# Designing a minibinder against RimM

The target is ribosome maturation factor RimM from an Acidobacteriota bacterium.

Target sequence: MTQTELITIAKVIRSRGNRGEVVAEILTDFRNRFEFLTEVFLQKNTEPPQCMTLDSFWFHKQRVILKFRGIDSIAQAEVLRDYEVKIPKSEVMPVKEGSYYQHELIDCVVKDVQGLKYGIVTEILETGAGYLLKVDRGACELLIPFVESMLVRIDLEKKELICSLPEGLENV

Starting binder: QRRRRRRDRGGRAYNYVVLEFNESVEDFEELIRSLEERVRRSKSSRANELMIEALREDLEELRERERRRRQ

Folding the sequences together gives this model.
């Protein structure tokens, strides 16, 4: 069993500016993942990957600008051309425990702990400091708060949410 | 933080918002208030009323935990 599997999330295209920034092509569907990265691996072809600290990033059109600690000049940044930016597979899904992208929850089937199906998540409603999952039950809708006490298991591979729902909900 | 709409995967609007479980008393109070407002403005189902009652119970348990933690 492979202990350290790396997944490519970006590929360096060229240097940018005079302070060691690089422009990279984004190879992940989820841009917000960059907000949680601190260490990444840079690898070119089959050479051993190098662990690097990501100091900052920002998006420009369909590209991302990256600044790595220790890469401070045009010459240093140009060495990174064609390097792939990678992270461990264990860090791809989810970004951190208890965090989920909104789009990952859309279309999930909602079930209770007994396996009874209540419907499909169609929308995430944002409140000031929290979220409600809008569940389409066919004839009506159910709003499930996005709180740990109610969301027992989130299985993104099966597109299922197992929820601890209040007693009596099955009869209404 | 302001949401930005971007078109991905076939032209639909697509939000890259990260959902996290919030466990502060203030967050639960805001969530309950928002749910109550939506229930008031629409023909609410009994299901959503049961959800409000359950969330109020969770809020009280959270308040107890916060009180114990401060002692």
């Amino acid at each position: 069993m492979t202990q350290t599997e790396l997944i490519t999330i970006a590929k360096v295209i060229r240097s940018r500016g005079n302070r060691g920034e690089v422009v990279a092509e984004i190879l992940t569907d989820f841009r917000n993942r960059f907000e949680f990265l601190t260490e990444v691996f840079l690898q070119k072809n089959t050479e051993p990957p190098q662990c690097m600290t990501l100091d900052s990033f920002w998006f420009h059109k369909q590209r991302v600008i990256l600044k790595f600690r220790g890469i401070d000049s045009i010459a240093q940044a140009e060495v990174l051309r064609d390097y792939e930016v990678k992270i461990p597979k264990s860090e791809v899904m989810p970004v951190k425990e208890g965090s989920y992208y909104q789009h990952e929850l859309i279309d999930c089937v909602v079930k209770d702990v007994q396996g009874l199906k209540y419907g499909i998540v169609t929308e995430i409603l944002e409140t000031g400091a929290g979220y409600l999952l809008k569940v389409d039950r066919g004839a009506c809708e159910l709003l499930i708060p996005f709180v740990e006490s109610m969301l027992v298991r989130i299985d993104l591979e099966k597109k299922e949410l197992i929820c601890s729902l209040p007693e009596g909900l099955e009869n209404v | 933080q302001r949401r930005r709409r971007r078109r991905d995967r076939g032209g639909r609007a697509y939000n890259y918002v990260v959902l996290e479980f919030n466990e502060s008393v203030e967050d639960f109070e805001e969530l309950i208030r928002s749910l109550e407002e939506r229930v008031r403005r629409s023909k609410s189902s009994r299901a959503n009323e049961l959800m409000i009652e359950a969330l109020r119970e969770d809020l009280e348990e959270l308040r107890e935990r916060e009180r114990r933690r401060r002692q």

Every structure and binding effect described here is computed, and none has been measured.

## 1. V18H

Binder loop residue V18 rests against the target's S99 and Y101. What does histidine do there?

Prediction: The swap is beneficial and gives the current lead. H18 hydrogen-bonds to S99, which valine's side chain cannot do. The loop also slides, so backbone bonds to target Y100 and Q102 pass from binder L19 and V17 to V17 and N15. Either change could account for the gain.

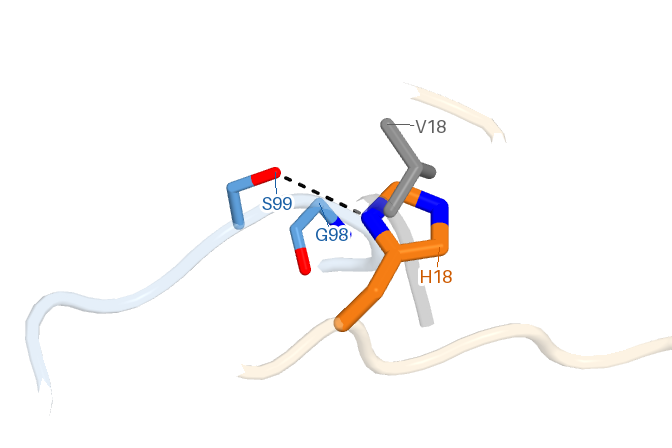
V18H near target G98 and S99, with the old side chain gray, the new one orange and target residues blue. Each close-up shows one of several predicted models, with close polar atoms joined by dashes; only those that persist from model to model count as bonds in the text.

## 2. E20R+R38W+M51F

Binder E20 grazes target E97, R38 lies on L125 and L143, and M51 contacts P145, M150 and P166. How do three bulkier residues fare?

Prediction: Affinity decreases, and the current lead stays. R20 bonds to the backbone of target A129, F146 and E148, W38 adds L132, and F51 adds L142 and I144. The binder shifts, but these richer contacts do not explain the loss.

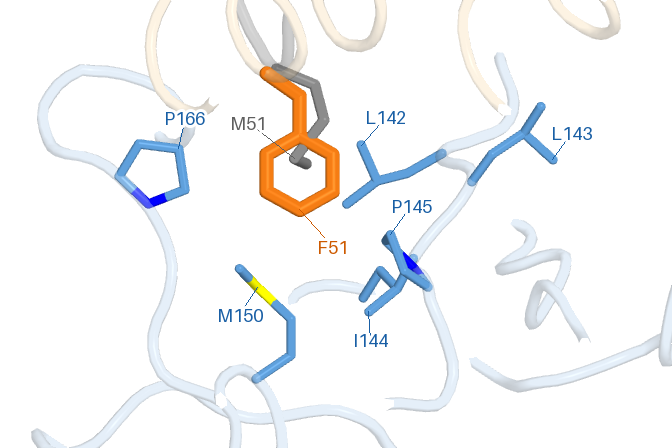
M51F among target L142, I144, P145, M150 and P166.

## 3. V17G+N22H+F28Y+R56K

Binder V17 pairs its backbone with target Y100 and nestles among Q102, I124, Y131 and F146. F28 brushes S149, while N22 and R56 have no stable partner. What follows from replacing all four?

Prediction: Binding strengthens, and this candidate becomes the current lead. The loop slides back, pairing G17 with target Q102 and L19 with Y100. H22 meets A129, Y28 meets V147, and K56 stays free. Removing valine may let L19 settle beside Y131 and F146, though no swap is tested separately.

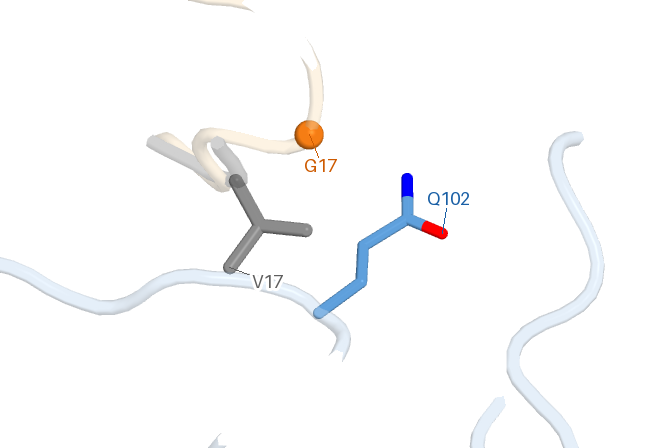
V17G beside target Q102.

## 4. R7H+F21T+E30L

Binder F21 sits among target V95, K96, F146, V147, E148 and L151. E30 skims T127 and G128, and R7 has no lasting contact. How does this trio affect binding?

Prediction: It is strongly deleterious. L30 reaches target A129, but neither H7 nor T21 holds a contact, and binder G17 and H18 lose hydrogen bonds. Threonine is probably too small and polar to replace a ring in this largely hydrophobic site.

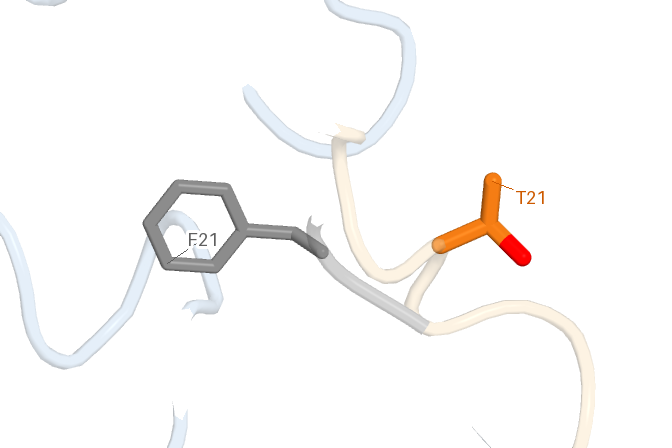
F21T, with no target residue close enough to be drawn.

## 5. E23M+S34A+D58N

Binder E23 touches target V147 and bonds to the backbone of E148, despite their like charges. S34 contacts T127, and D58 hydrogen-bonds to S149. What happens with less polar residues?

Prediction: Affinity falls sharply. M23 retains only V147, while A34 and N58 keep their partners. Binder H18 also loses its bond to target Y131. Methionine removes the repulsion but offers no side-chain hydrogen bond, which may be a poor trade.

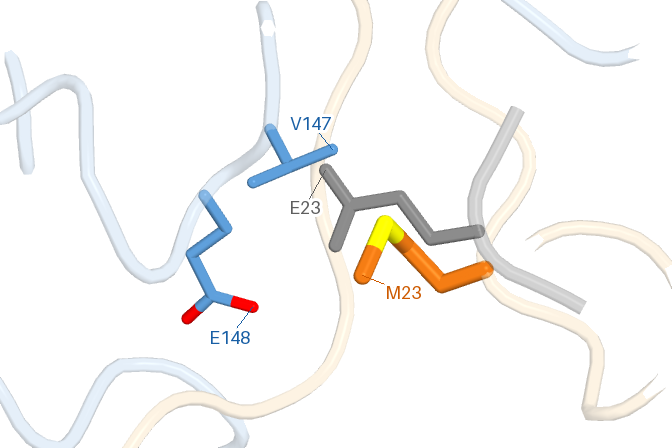
E23M beside target V147 and E148.

## 6. E23I+L31M+A47E

Binder E23 engages target V147 and E148, L31 lies against G130 and L132, and A47 lightly touches R137, L142, L169 and V172. What do these swaps bring?

Prediction: They are very harmful, although E47 forms a salt bridge with target R137. I23 loses contact, M31 trades L132 for P145 and V147, and binder G17 and H18 lose hydrogen bonds. The new charge pair apparently cannot offset the disturbed loop and helix.

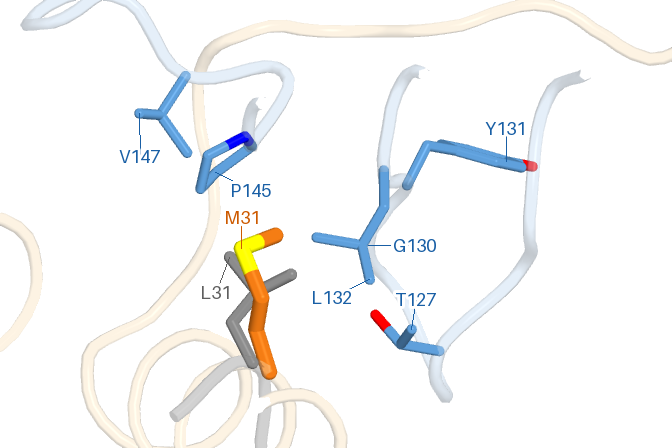
L31M near target G130, L132, P145 and V147.

## 7. F21M+L31V+R38K+E61R

Binder F21 spans target V95, K96, F146 to E148 and L151. L31 meets G130 and L132, R38 meets L125 and L143, and E61 has no regular partner. How do mostly conservative replacements perform?

Prediction: Binding weakens greatly. M21 gives up V95 and K96, V31 touches only P145, and K38 adds L132. R61 ends up near the target's positive R31. Poorer hydrophobic filling and charge repulsion may both contribute.

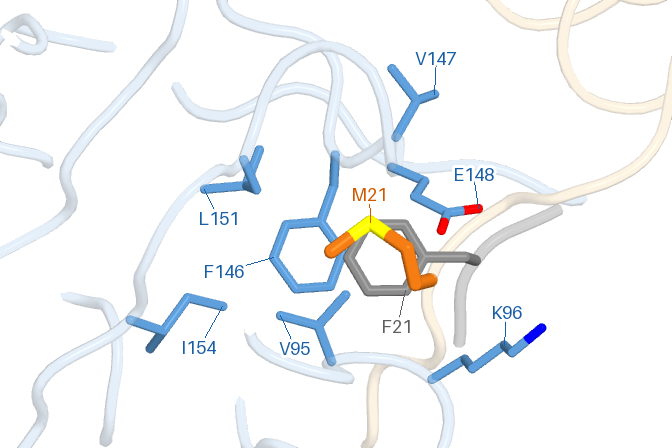
F21M near target V95, K96, F146, V147, E148 and L151.

## 8. Y28V

Binder Y28, in the first helix, leans on target V147. What is the effect of valine alone?

Prediction: The swap is highly deleterious. V28 makes no sustained contact, and the binder moves, bringing D27 against target A129 and E30 against G128. Valine likely lacks the ring's reach, and as a β-branched residue it also suits helices less well.

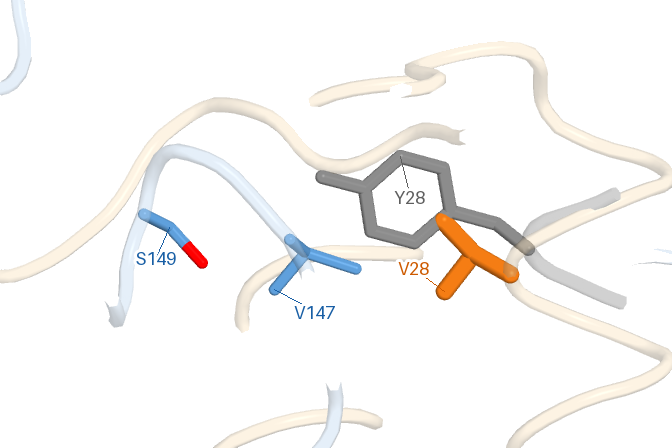
Y28V near target V147 and S149.

## 9. L19F+F21M+Y28M+L31F

Binder L19 pairs with target Y100 and contacts Y101, Q102, Y131 and F146. F21 occupies the site around F146 and L151, Y28 touches V147, and L31 touches G130 and L132. What comes of rearranging the aromatic rings?

Prediction: Affinity decreases steeply. F31 adds target A129 and P145, but F19 touches only V147, and both methionines lose contact. Hydrophobicity alone seems insufficient, and shape probably matters at these positions.

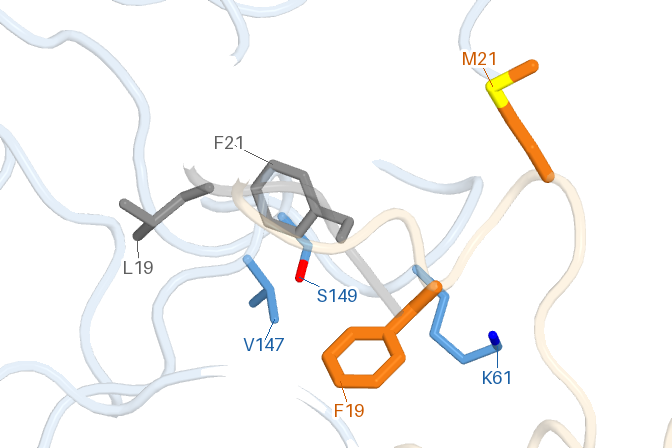
L19F and F21M with target K61, V147 and S149.

## 10. R3K+L31N+N48L

Binder R3 has no consistent contact, and L31 meets target G130 and L132. N48 rests on L143 and hydrogen-bonds to its backbone. What if leucine and asparagine change places, alongside R3K?

Prediction: The combination is severely harmful. The binder cannot be placed reliably, so its contacts are unknown. Plausibly, N31 brings a polar group to a hydrophobic patch, while L48 cannot make the side-chain hydrogen bond.

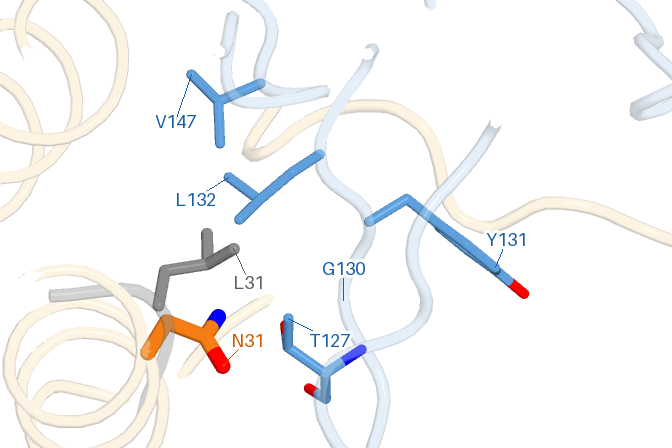
L31N laid onto the earlier design's pose, near target G130, L132 and V147.

## 11. L19F+R38Q+D58T

Binder L19 bonds to target Y100 and sits by Q102, Y131 and F146. R38 contacts L125 and L143, and D58 bonds to S149. How does L19F fare in this company?

Prediction: Binding weakens. F19 reaches target L105 and I124 but loses the Y100 pairing, and binder G17 and H18 lose hydrogen bonds too. Q38 keeps its neighbors, while T58 only brushes S149. The ring may push the loop out of alignment.

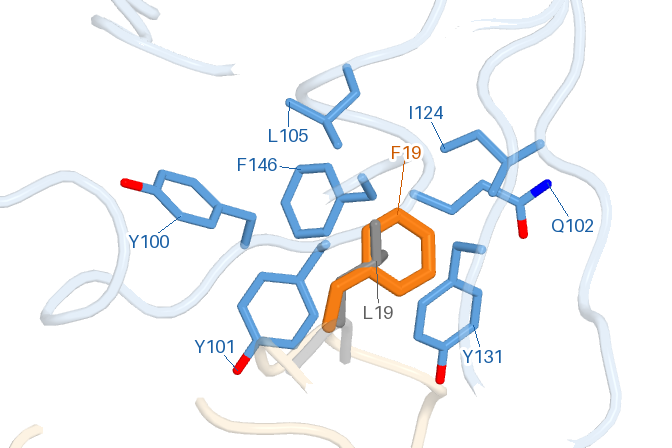
L19F among target Y100, Q102, L105, I124, Y131 and F146.

## 12. R4L+E30L+N48F+D58E

Binder R4 has no fixed partner, and E30 grazes target T127 and G128. N48 bonds to the L143 backbone, and D58 to S149. What does a more hydrophobic surface do?

Prediction: Affinity drops by a wide margin. L4 finds target F57, L30 remains peripheral, and E58 preserves the S149 bond. F48 touches L143 without hydrogen bonding, and binder F21 slips off V95 and K96. Losing asparagine's bond is one likely cost.

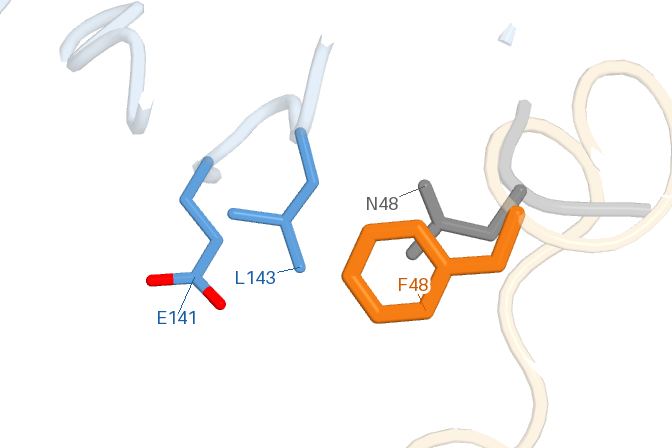
N48F beside target E141 and L143.

## 13. H22T+E23K+S34D

Binder H22 touches target A129, E23 contacts V147 and bonds to the backbone of the like-charged E148, and S34 meets T127. What results from this polar set?

Prediction: It is helpful and becomes the current lead. T22 bonds to the backbone of target A129 and F146, K23 forms a salt bridge with E97, and D34 stays on T127. Binder L19 and F21 gain backbone bonds to G98 and E97, though H18 releases S99. Better charge matching and backbone pairing probably share the credit.

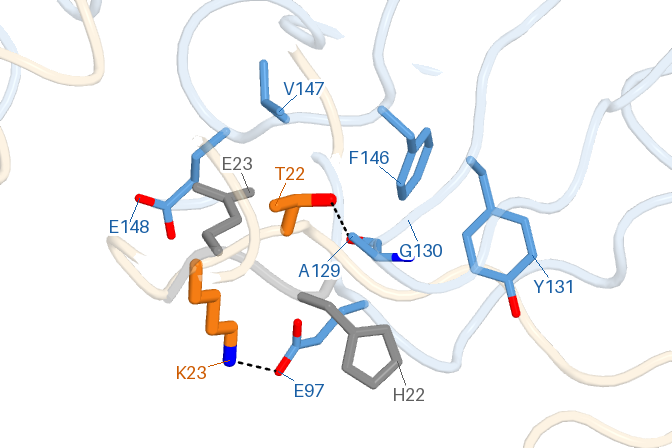
H22T and E23K near target E97, A129, F146 and E148.

## 14. L19I+R46A+M51Q

Binder L19 pairs with target G98 and Y100 and fits among Q102, L105, Y131 and F146. R46 touches V172, and M51 contacts L142, I144, M150 and P166. What changes with these swaps?

Prediction: Binding weakens drastically. I19 adds I124 but loses the G98 bond, and binder F21 lets go of E97. A46 keeps V172, while Q51 exchanges I144 and M150 for a bond to the L143 backbone. Isoleucine's branching may distort the loop, although glutamine could also contribute.

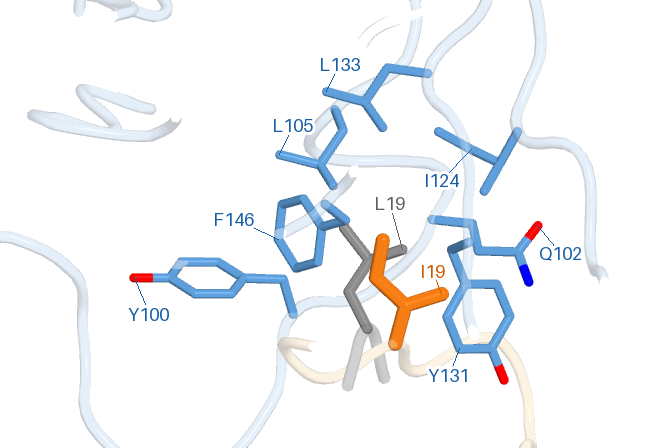
L19I among target Y100, Q102, L105, I124, Y131 and F146.

## 15. Y14K+R46G+M51N

Binder Y14 skims target H103, R46 touches V172, and M51 lies against L142, I144, M150 and P166. What happens when all three are replaced?

Prediction: The set is neutral, so the current lead stays. K14 is unengaged and G46 hardly reaches V172, suggesting that the old side chains contribute little. N51 bonds to the L143 backbone and touches P145, M150 and P166, perhaps compensating for methionine's lost contacts.

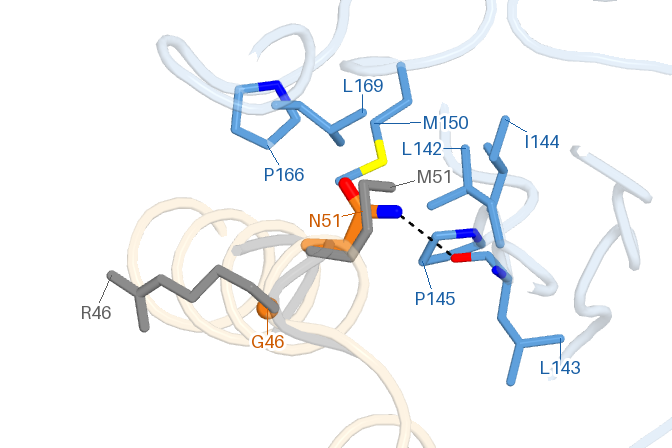
M51N and R46G near target L143, P145, M150, P166 and L169.

## What this target wants from a binder

Candidate 13 is the best design overall, with a confidently modelled interface and predicted binding far stronger than at the start. It carries V17G+V18H+N22T+E23K+F28Y+S34D+R56K.

Final binder: QRRRRRRDRGGRAYNYGHLEFTKSVEDYEELIRDLEERVRRSKSSRANELMIEALKEDLEELRERERRRRQ

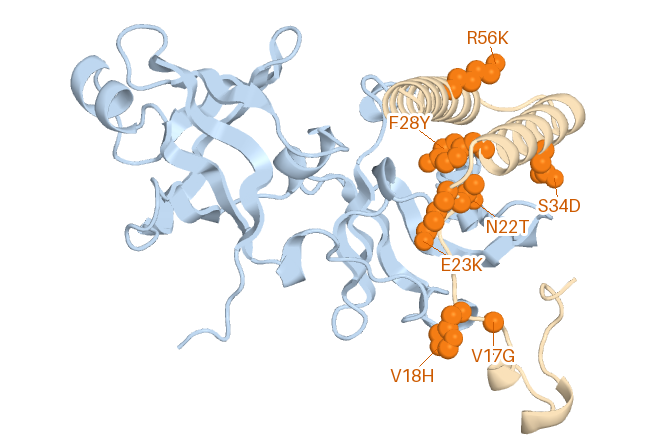
The final complex, with the target pale blue, the binder pale orange and side chains that differ from the start as orange spheres.

The predictions favor a binder loop that hydrogen-bonds along the target's backbone, with glycine at 17, histidine at 18 and a small polar threonine at 22. Binder L19 fits beside target Y131 and F146, the F21 ring fills the site by V147 and L151, and a positive residue at 23 complements E97.

In the binder's helices, they favor an aromatic ring at 28 against target V147, leucine at 31 against L132, and asparagine at 48 for the L143 backbone. D58 supplies a bond to S149. Methionine suits position 51, where asparagine also appears tolerable, and positions 14 and 46 seem permissive.

The changes to avoid are shrinking binder Y28, replacing L19, F21 or L31 even with other hydrophobic residues, and putting hydrophobic side chains at 23 or 48. Only V18H and Y28V are tested alone, so the other preferences are inferred from combinations.